User: The target is a DUF3304 domain-containing protein from a Pseudomonadota bacterium.

Target sequence: MIKKTLTLLWFVFLSGCSAIGFDKGLNYEKTPKYKFEYSQSASGYLGITNQENGNRISIAFSQNSCGSYGLIGPLVFPIIPIWKNDECKDIVLGVSQANKVQIIYHNKIYEPSKVVRGGGYFFPLEIKSITDTAILVVEKKDGEKFKIPFRYQHTFSFDLWPGR

Starting binder sequence: GEEELRRKVARVARRLARAYRANPAAGSNAAIRSYARSLRRAYYEHADEDMEVSPEELDRFIASLVGRYLGPEVARRLRRLRRQ

Folding the sequences together gives this model.
């Protein structure tokens, strides 16, 4: 009995080769007006549904996550950088078919400093400086405005089987 | 032009692939996501203002780079992740 229990614990322990990640970057804040869904894809689109009318946008937002750190393996290794991107400093958003994209932070309205046709929007704001709630304003071509609260956060991720 | 942009991003993809393979968490969803996110950011950062960027074409290009530098198994996993 004791041997079987220890054996089962050993298998569970060894089979738990997992990565727990901490993404450091911008993420939304929950609000009742919107339902938020990140795509599980590595591209990381943020889906936002206005719950009052069902209208939806999709924003390439996750490229504002500048580092991932994690514990790896069953024997609690030191926290190891999974990824670090030294070029990840200023805010970059991907939004297609928007009339206007702005960020409101500390009562100031920020306009994009560079716009790539087809929907790349750059802002002269450092990702790490957004320590309070900022508002992303996206006006769609149909006139609807989305106002998404966001800030710099640490976000957990978990993967039971690396390579699955 | 666009071909020059794609070459610049491909060089970034090759450089970052070395870091990915050296990482003990290579193959995890977090590592794959981080690689793809860095390529998307690099694409936007190197793009000129007069270039047109289709999100769908960019995603296909990123997937092709993942296949080329991280391998076809990782690219297939990326496609599965995108469907969720």
């Amino acid at each position: 009995m004791i041997k079987k229990t220890l054996t089962l614990l050993w298998f569970v322990f060894l089979s738990g080769c997992s990565a727990i990640g901490f993404d450091k970057g911008l993420n939304y804040e929950k609000t009742p007006k919107y339902k938020f869904e990140y795509s599980q894809s590595a591209s990381g689109y943020l889906g936002i549904t206005n719950q009052e009318n069902g209208n939806r946008i999709s924003i390439a937002f996750s490229q504002n996550s500048c580092g991932s750190y994690g514990l790896i393996g069953p024997l609690v290794f030191p926290i190891i950088p999974i990824w670090k991107n030294d070029e990840c400093k200023d805010i970059v958003l991907g939004v297609s078919q928007a009339n206007k994209v702005q960020i409101i932070y500390h009562n100031k309205i920020y306009e994009p400093s560079k716009v790539v046709r087809g929907g790349g929007y750059f802002f002269p704001l450092e990702i790490k400086s957004i320590t309070d709630t900022a508002i992303l304003v996206v006006e769609k071509k149909d006139g609807e405005k989305f106002k998404i609260p966001f800030r710099y956060q640490h976000t957990f991720s978990f993967d039971l089987w690396p390579g699955r | 032009g666009e071909e020059e942009l794609r070459r610049k991003v491909a060089r970034v993809a090759r450089r970052l692939a070395r870091a990915y393979r050296a990482n003990p968490a290579a193959g995890s969803n977090a590592a794959i996501r981080s690689y793809a996110r860095s390529l998307r950011r690099a694409y936007y950062e190197h793009a000129d203002e007069d270039m047109e960027v289709s999100p769908e074409e960019l995603d296909r290009f990123i997937a092709s780079l993942v296949g080329r530098y991280l391998g076809p198994e990782v690219a297939r996993r990326l496609r599965r992740l995108r469907r969720q």

All structures and outcomes here come from computational predictions of the binding interface, not from measurements.

Do Pro55Phe, in a binder loop, and Arg82Tyr, in helix 4, bring about stronger binding than the starting design's?

Reply: Yes, stronger binding is predicted. Pro55 touches only target Tyr45, whereas Phe55 adds a backbone hydrogen bond to it and reaches Ser58, Ile59 and Gly94 through Ser96. Arg82 rests on target Ser41, while Tyr82 covers Gln40 through Gly44 and hydrogen-bonds to Ala42's backbone. Both rings plausibly bury more surface, though neither edit is isolated. This mutant becomes the incumbent, the design to beat.

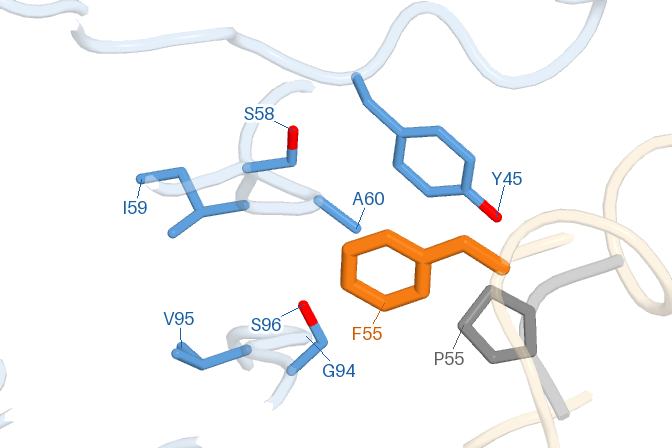
Pro55Phe, with the old side chain gray, the new one orange, and target residues including Tyr45, Ile59 and Val95 blue. Each close-up shows one of several predicted models, with close polar atoms joined by dashes; a bond that most other predictions lack is treated as absent in the text.

User: How would Tyr44Gln, in helix 2, change the interaction?

Reply: It would weaken it, according to the prediction. Tyr44 lies across target Val92, Gly94, Gly120 and Phe122, and glutamine retains only Val92. That largely nonpolar patch probably suits a broad ring better than a flexible amide. Tyr44 stays.

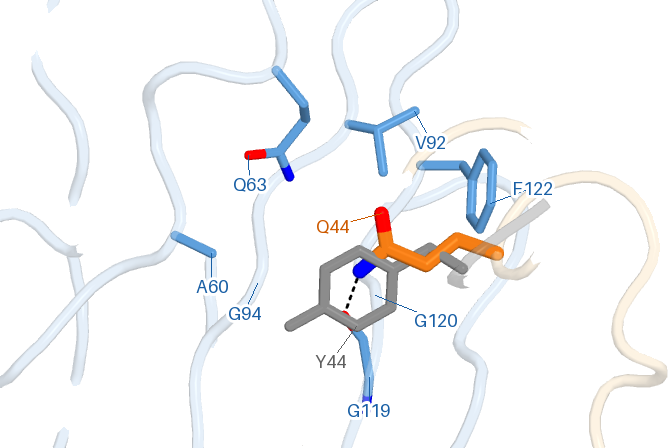
Tyr44Gln with target Val92, Gly94, Gly120 and Phe122.

User: With Glu56Arg in helix 3 and Tyr82Gln in helix 4, does the mutant bind less or more avidly than the incumbent?

Reply: About equally avidly, as modelled. Glu56 only grazes target Tyr45, and arginine finds no lasting partner. Gln82 keeps target Gln40 and Ser41 but gives up Ala42 through Gly44, so tyrosine's wider coverage may be dispensable. Neither edit is kept.

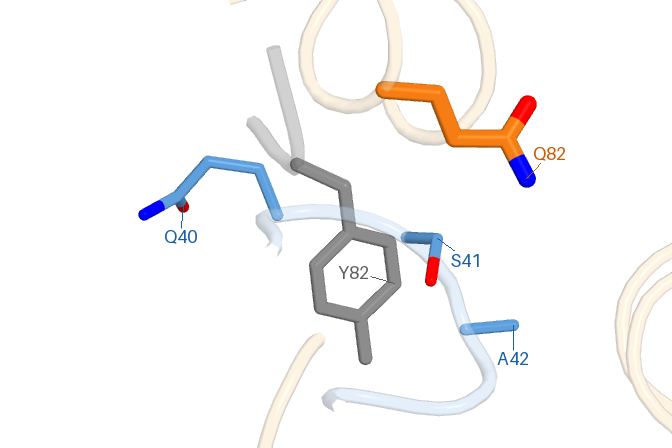
Tyr82Gln with target Gln40, Ser41 and Ala42, the old binder overlaid on the new pose.

User: Should I expect Ser28Ala, in the loop before helix 2, and Leu58Phe, in helix 3, to boost binding?

Reply: No, expect a decline. Ala28 loses serine's contact with target Trp161. Leu58 merely brushes target Tyr45, while the bulkier phenylalanine settles against Ser43. The pose shifts, and binder Phe55 loses its backbone hydrogen bond to target Tyr45. Either edit could be responsible, and both are dropped.

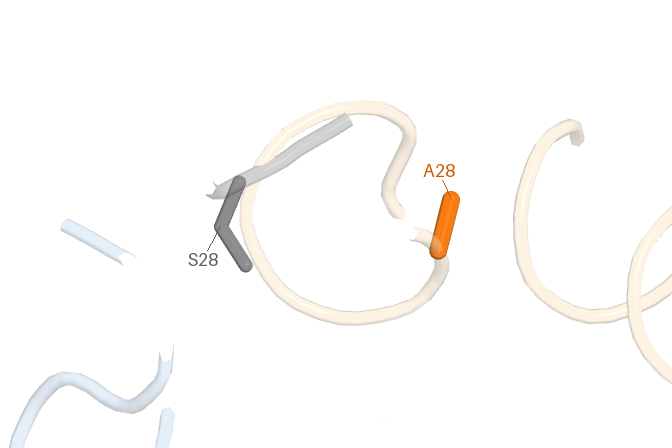
Ser28Ala, with the old binder overlaid on the new pose and no target residue near enough to draw.

User: Does the binder bind better with Ala25Val, in the loop after helix 1, and Arg79Ser, in helix 4?

Reply: No, predicted binding is about the same. Ala25 meets target Ile82 and Trp83, and valine meets Ile72 and Ile82, seemingly an even trade of hydrophobic partners. Position 79 hardly reaches target Gln40 with either side chain. The incumbent stands.

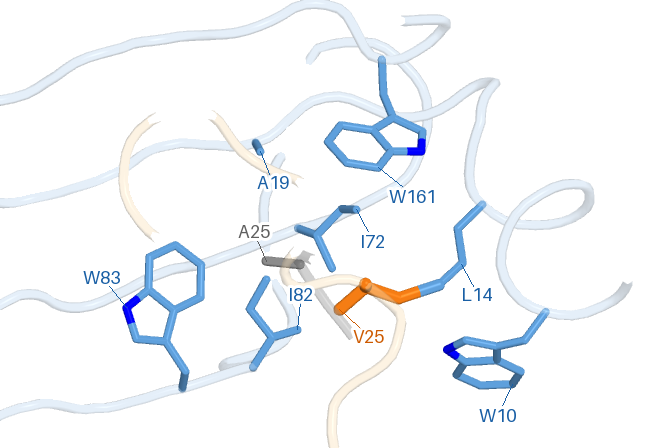
Ala25Val with target residues including Ile72, Ile82 and Trp83.

User: Does Arg41Lys, in helix 2, give stronger binding than the incumbent's?

Reply: No, computed binding weakens. Despite the like charge of nearby target Lys89, Arg41 leans on that residue and Val92 and hydrogen-bonds to Asp90's backbone. Lysine loses all this and touches target Gln63 instead. The charge is unchanged, so arginine's reach and flat, hydrogen-bonding tip probably matter. Arg41 stays.

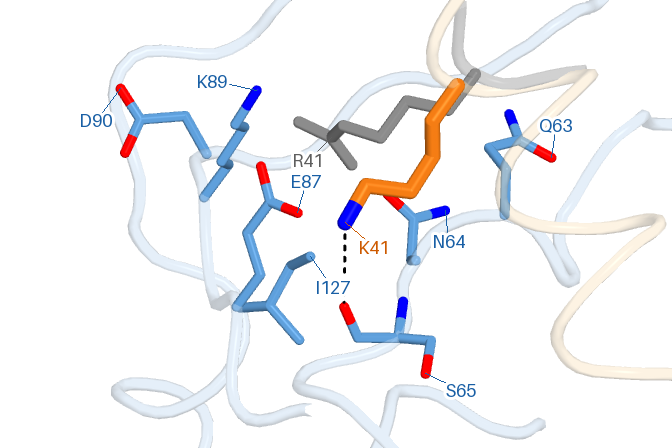
Arg41Lys with target residues including Gln63, Lys89 and Asp90.

User: How would Arg41Lys together with the loop edit Ala25Gln change the interaction?

Reply: It is predicted to weaken it. The mutant's placement on the target is too uncertain to say what replaces Ala25's contacts with target Ile82 and Trp83, or Arg41's with Lys89, Asp90 and Val92. Arg41Lys is already unfavorable alone, so glutamine's share is unclear. Neither edit carries forward.

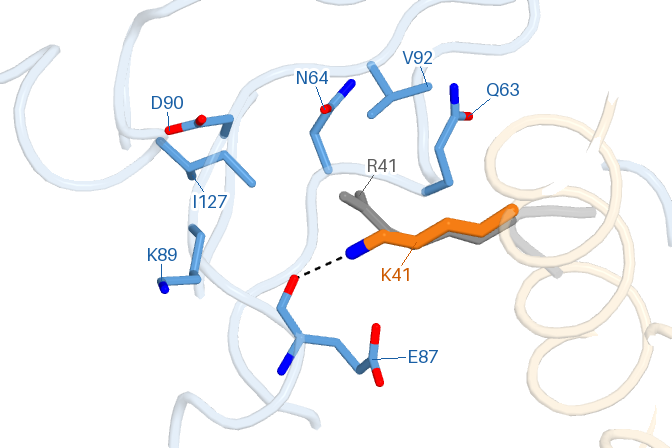
Arg41Lys in the double mutant, with target residues including Lys89, Asp90 and Val92.

User: Is a mutant with Ala26Tyr and Ala47Gln, in the loops flanking helix 2, less or more avid than the incumbent?

Reply: Less avid, by prediction. Ala26 skims target Trp161 and Arg164, while tyrosine makes no consistent contact. Position 47 touches target Val116 either way. Binder Tyr82 also loses its hydrogen bond to target Ala42, but these changes don't clearly explain the decline. Both alanines remain.

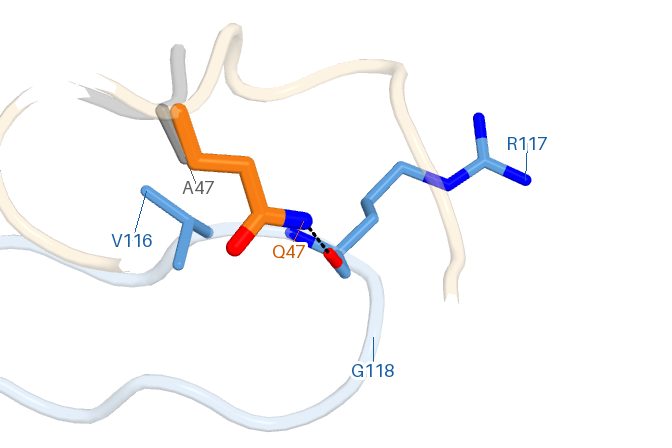
Ala47Gln with target Val116, Arg117 and Gly118.

User: Should I expect a boost from Arg83Ala, near the end of helix 4?

Reply: Yes, a boost is likely. Arg83 touches and hydrogen-bonds to target Gln40, and alanine keeps only the touch. Elsewhere, binder Arg33 gains a hydrogen bond to target Ser157, while binder Tyr82 loses its bond to Ala42. The contacts offer no clear reason for the gain. This mutant is the new incumbent.

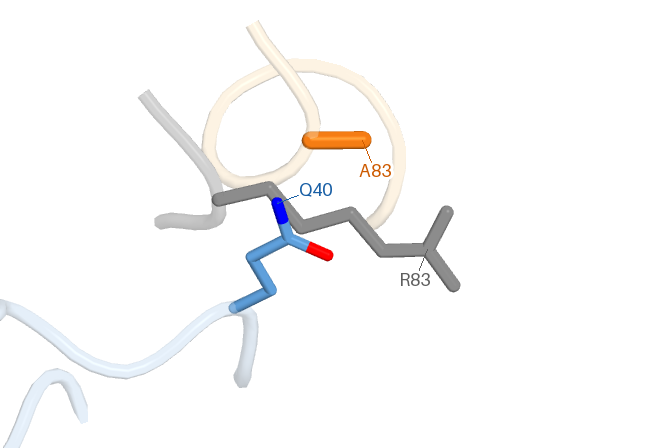
Arg83Ala with target Gln40.

User: Is binding better with Asn29His, at the start of helix 2?

Reply: No, it is predicted to be worse. Asn29 sits against target Asp159, hydrogen-bonding through both backbone and side chain, whereas histidine holds no steady contact. The compact amide probably fits this acidic partner in a way the larger ring cannot. Asn29 stays.

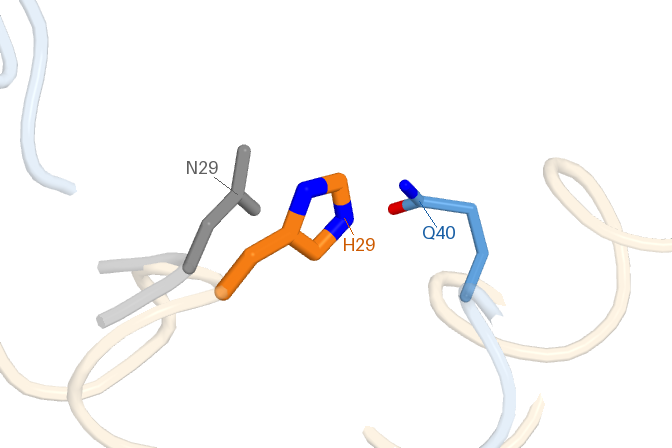
Asn29His with target Gln40, the old binder overlaid on the new pose.

User: Do Ala19Arg, in helix 1, and Leu58Pro, in helix 3, bring about stronger binding?

Reply: Yes, the modelled binding is stronger. Ala19 has no regular partner, but arginine reaches target Trp83, whose ring can accommodate a long, cationic neighbor. Leu58 only brushes target Ser43, while proline rests on Gly118. Binder Asn23 also gains a hydrogen bond to target Ile82's backbone. The credit cannot be divided, and both edits join the incumbent.

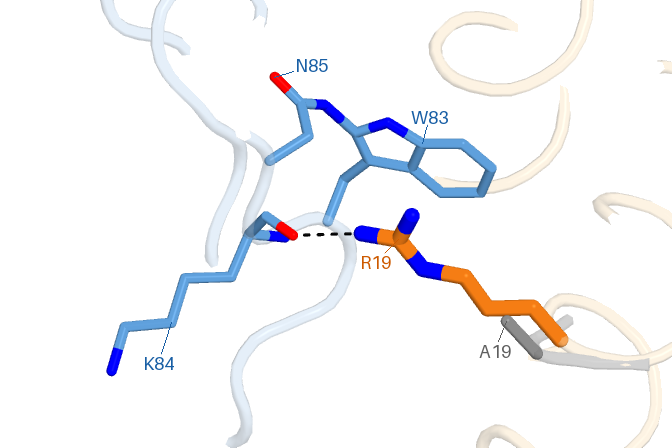
Ala19Arg with target Trp83, Lys84 and Asn85.

User: What would Phe55Leu, in the loop before helix 3, and Arg77Ala, in helix 4, do to the interaction?

Reply: They likely wouldn't change its predicted strength. Leucine keeps target Tyr45, Gly94 and Val95 and makes a backbone hydrogen bond to Tyr45, but lacks phenylalanine's reach to Ser58, Ile59, Ala60 and Ser96. Ala77 loses arginine's contact with target Gly163. New backbone hydrogen bonds from binder Ala30 to target Asp159 and binder Asp50 to target Val115 may compensate. The incumbent is unchanged.

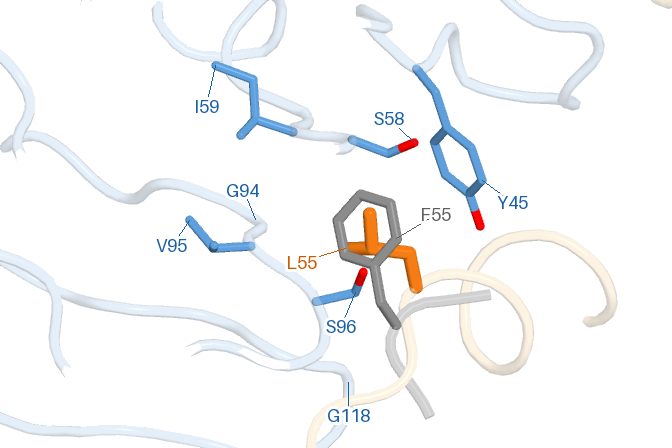
Phe55Leu with target residues including Tyr45, Ile59, Gly94 and Val95.

User: Does the Ile62Val mutant, edited in helix 3, bind less or more avidly?

Reply: Less avidly, in the prediction. Ile62 rests against target Ala42, and valine, a carbon shorter, apparently cannot span the gap. Binder Tyr43 also loses contact with target Arg117, and hydrogen bonds gained elsewhere seem not to make up the difference. Ile62 stays.

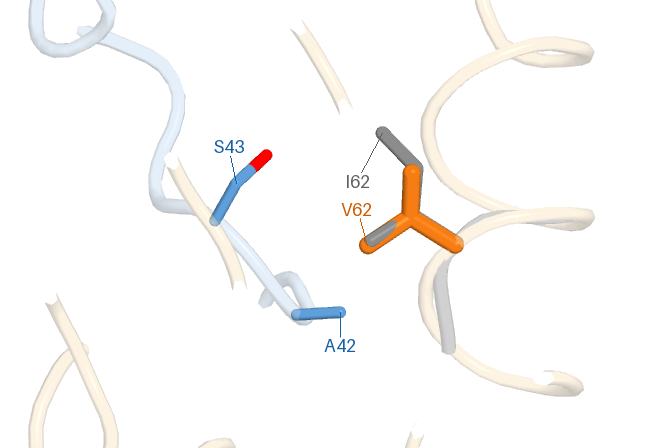
Ile62Val with target Ala42 and Ser43.

User: Should I expect Asp48Leu, in the loop after helix 2, to boost binding?

Reply: No, expect a steep decline. Asp48 forms a backbone-to-backbone hydrogen bond with target Arg117, which disappears as leucine lies against Val116 and Phe122. Binder Tyr43, Phe55 and Pro58 also lose target Arg117, Ile59 and Gly118, respectively. Since the lost bond uses backbone atoms, the hydrophobic side chain probably acts by drawing the loop out of position. The edit is dropped.

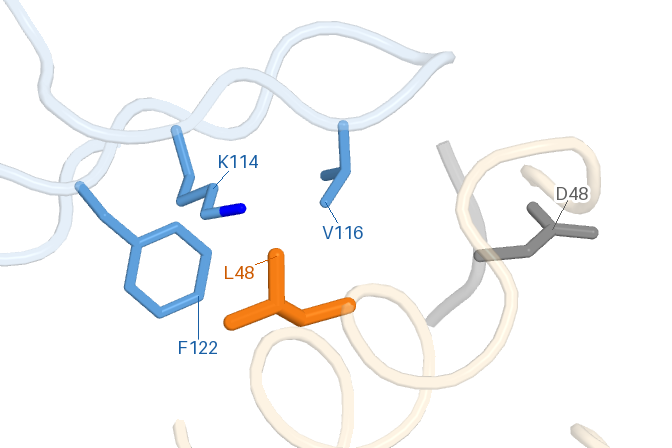
Asp48Leu with target Lys114, Val116 and Phe122, the old binder overlaid on the new pose.

User: Does the binder bind better with Arg37Ala, in helix 2, and Ser54Thr, in the following loop?

Reply: No, predicted binding is far worse. Arg37 forms a salt bridge with target Asp23, lies against Ser62 and hydrogen-bonds to Ser65 and Ser68. Alanine scarcely reaches this polar site, and a new bridge from binder Arg33 to Asp23 brings no rescue. Position 54 just grazes target Gly118 either way, so losing arginine is the likelier cause, though it isn't isolated. Neither edit is kept.

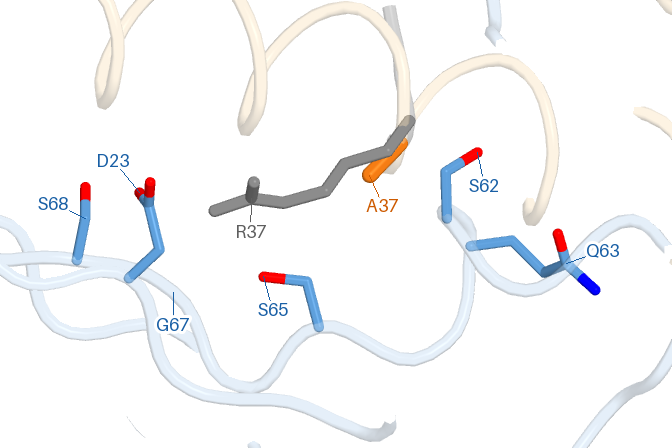
Arg37Ala with target residues including Asp23, Ser62, Ser65 and Ser68.

User: Which design is best overall?

Reply: The incumbent, carrying Ala19Arg, Pro55Phe, Leu58Pro, Arg82Tyr and Arg83Ala. It is predicted to bind far better than the start, with a confidently modelled interface.

Final binder sequence: GEEELRRKVARVARRLARRYRANPAAGSNAAIRSYARSLRRAYYEHADEDMEVSFEEPDRFIASLVGRYLGPEVARRLRRLYAQ

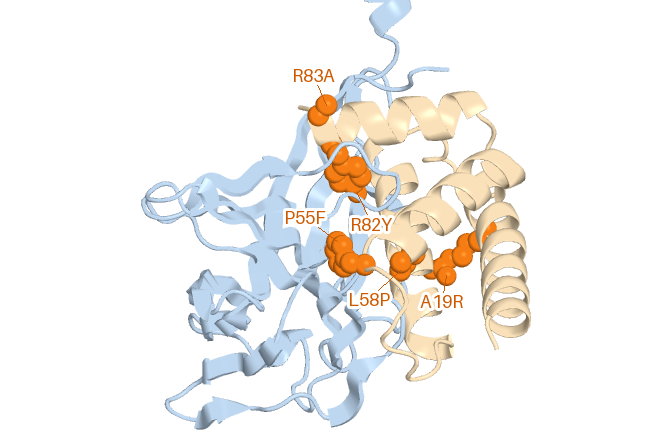
The whole final complex, with the target pale blue, the binder pale orange and side chains that differ from the start as orange spheres.

User: What does this target want from a binder?

Reply: The predictions favor an interface anchored by binder helix 2: a compact amide at 29 for target Asp159, arginine at 41 for Asp90's backbone, an aromatic ring at 44 across Val92 and Phe122, and probably arginine at 37 for Asp23 and the nearby serines.

Beyond that helix, they favor binder Asp48, its backbone paired with target Arg117, and Ile62 reaching target Ala42. A sizeable hydrophobic residue at 55 appears to suit target Tyr45 and Val95, though it may not need to be aromatic. Binder Arg19 against target Trp83 and Pro58 against Gly118 are supported only as a pair. Alanine is preferred to arginine at 83, while 56, 77, 79 and 82 look more forgiving.

The predictions argue against leucine at 48, removing the arginine at 37 or the ring at 44, and histidine at 29. Even conservative swaps, such as lysine at 41 or valine at 62, are expected to cost binding.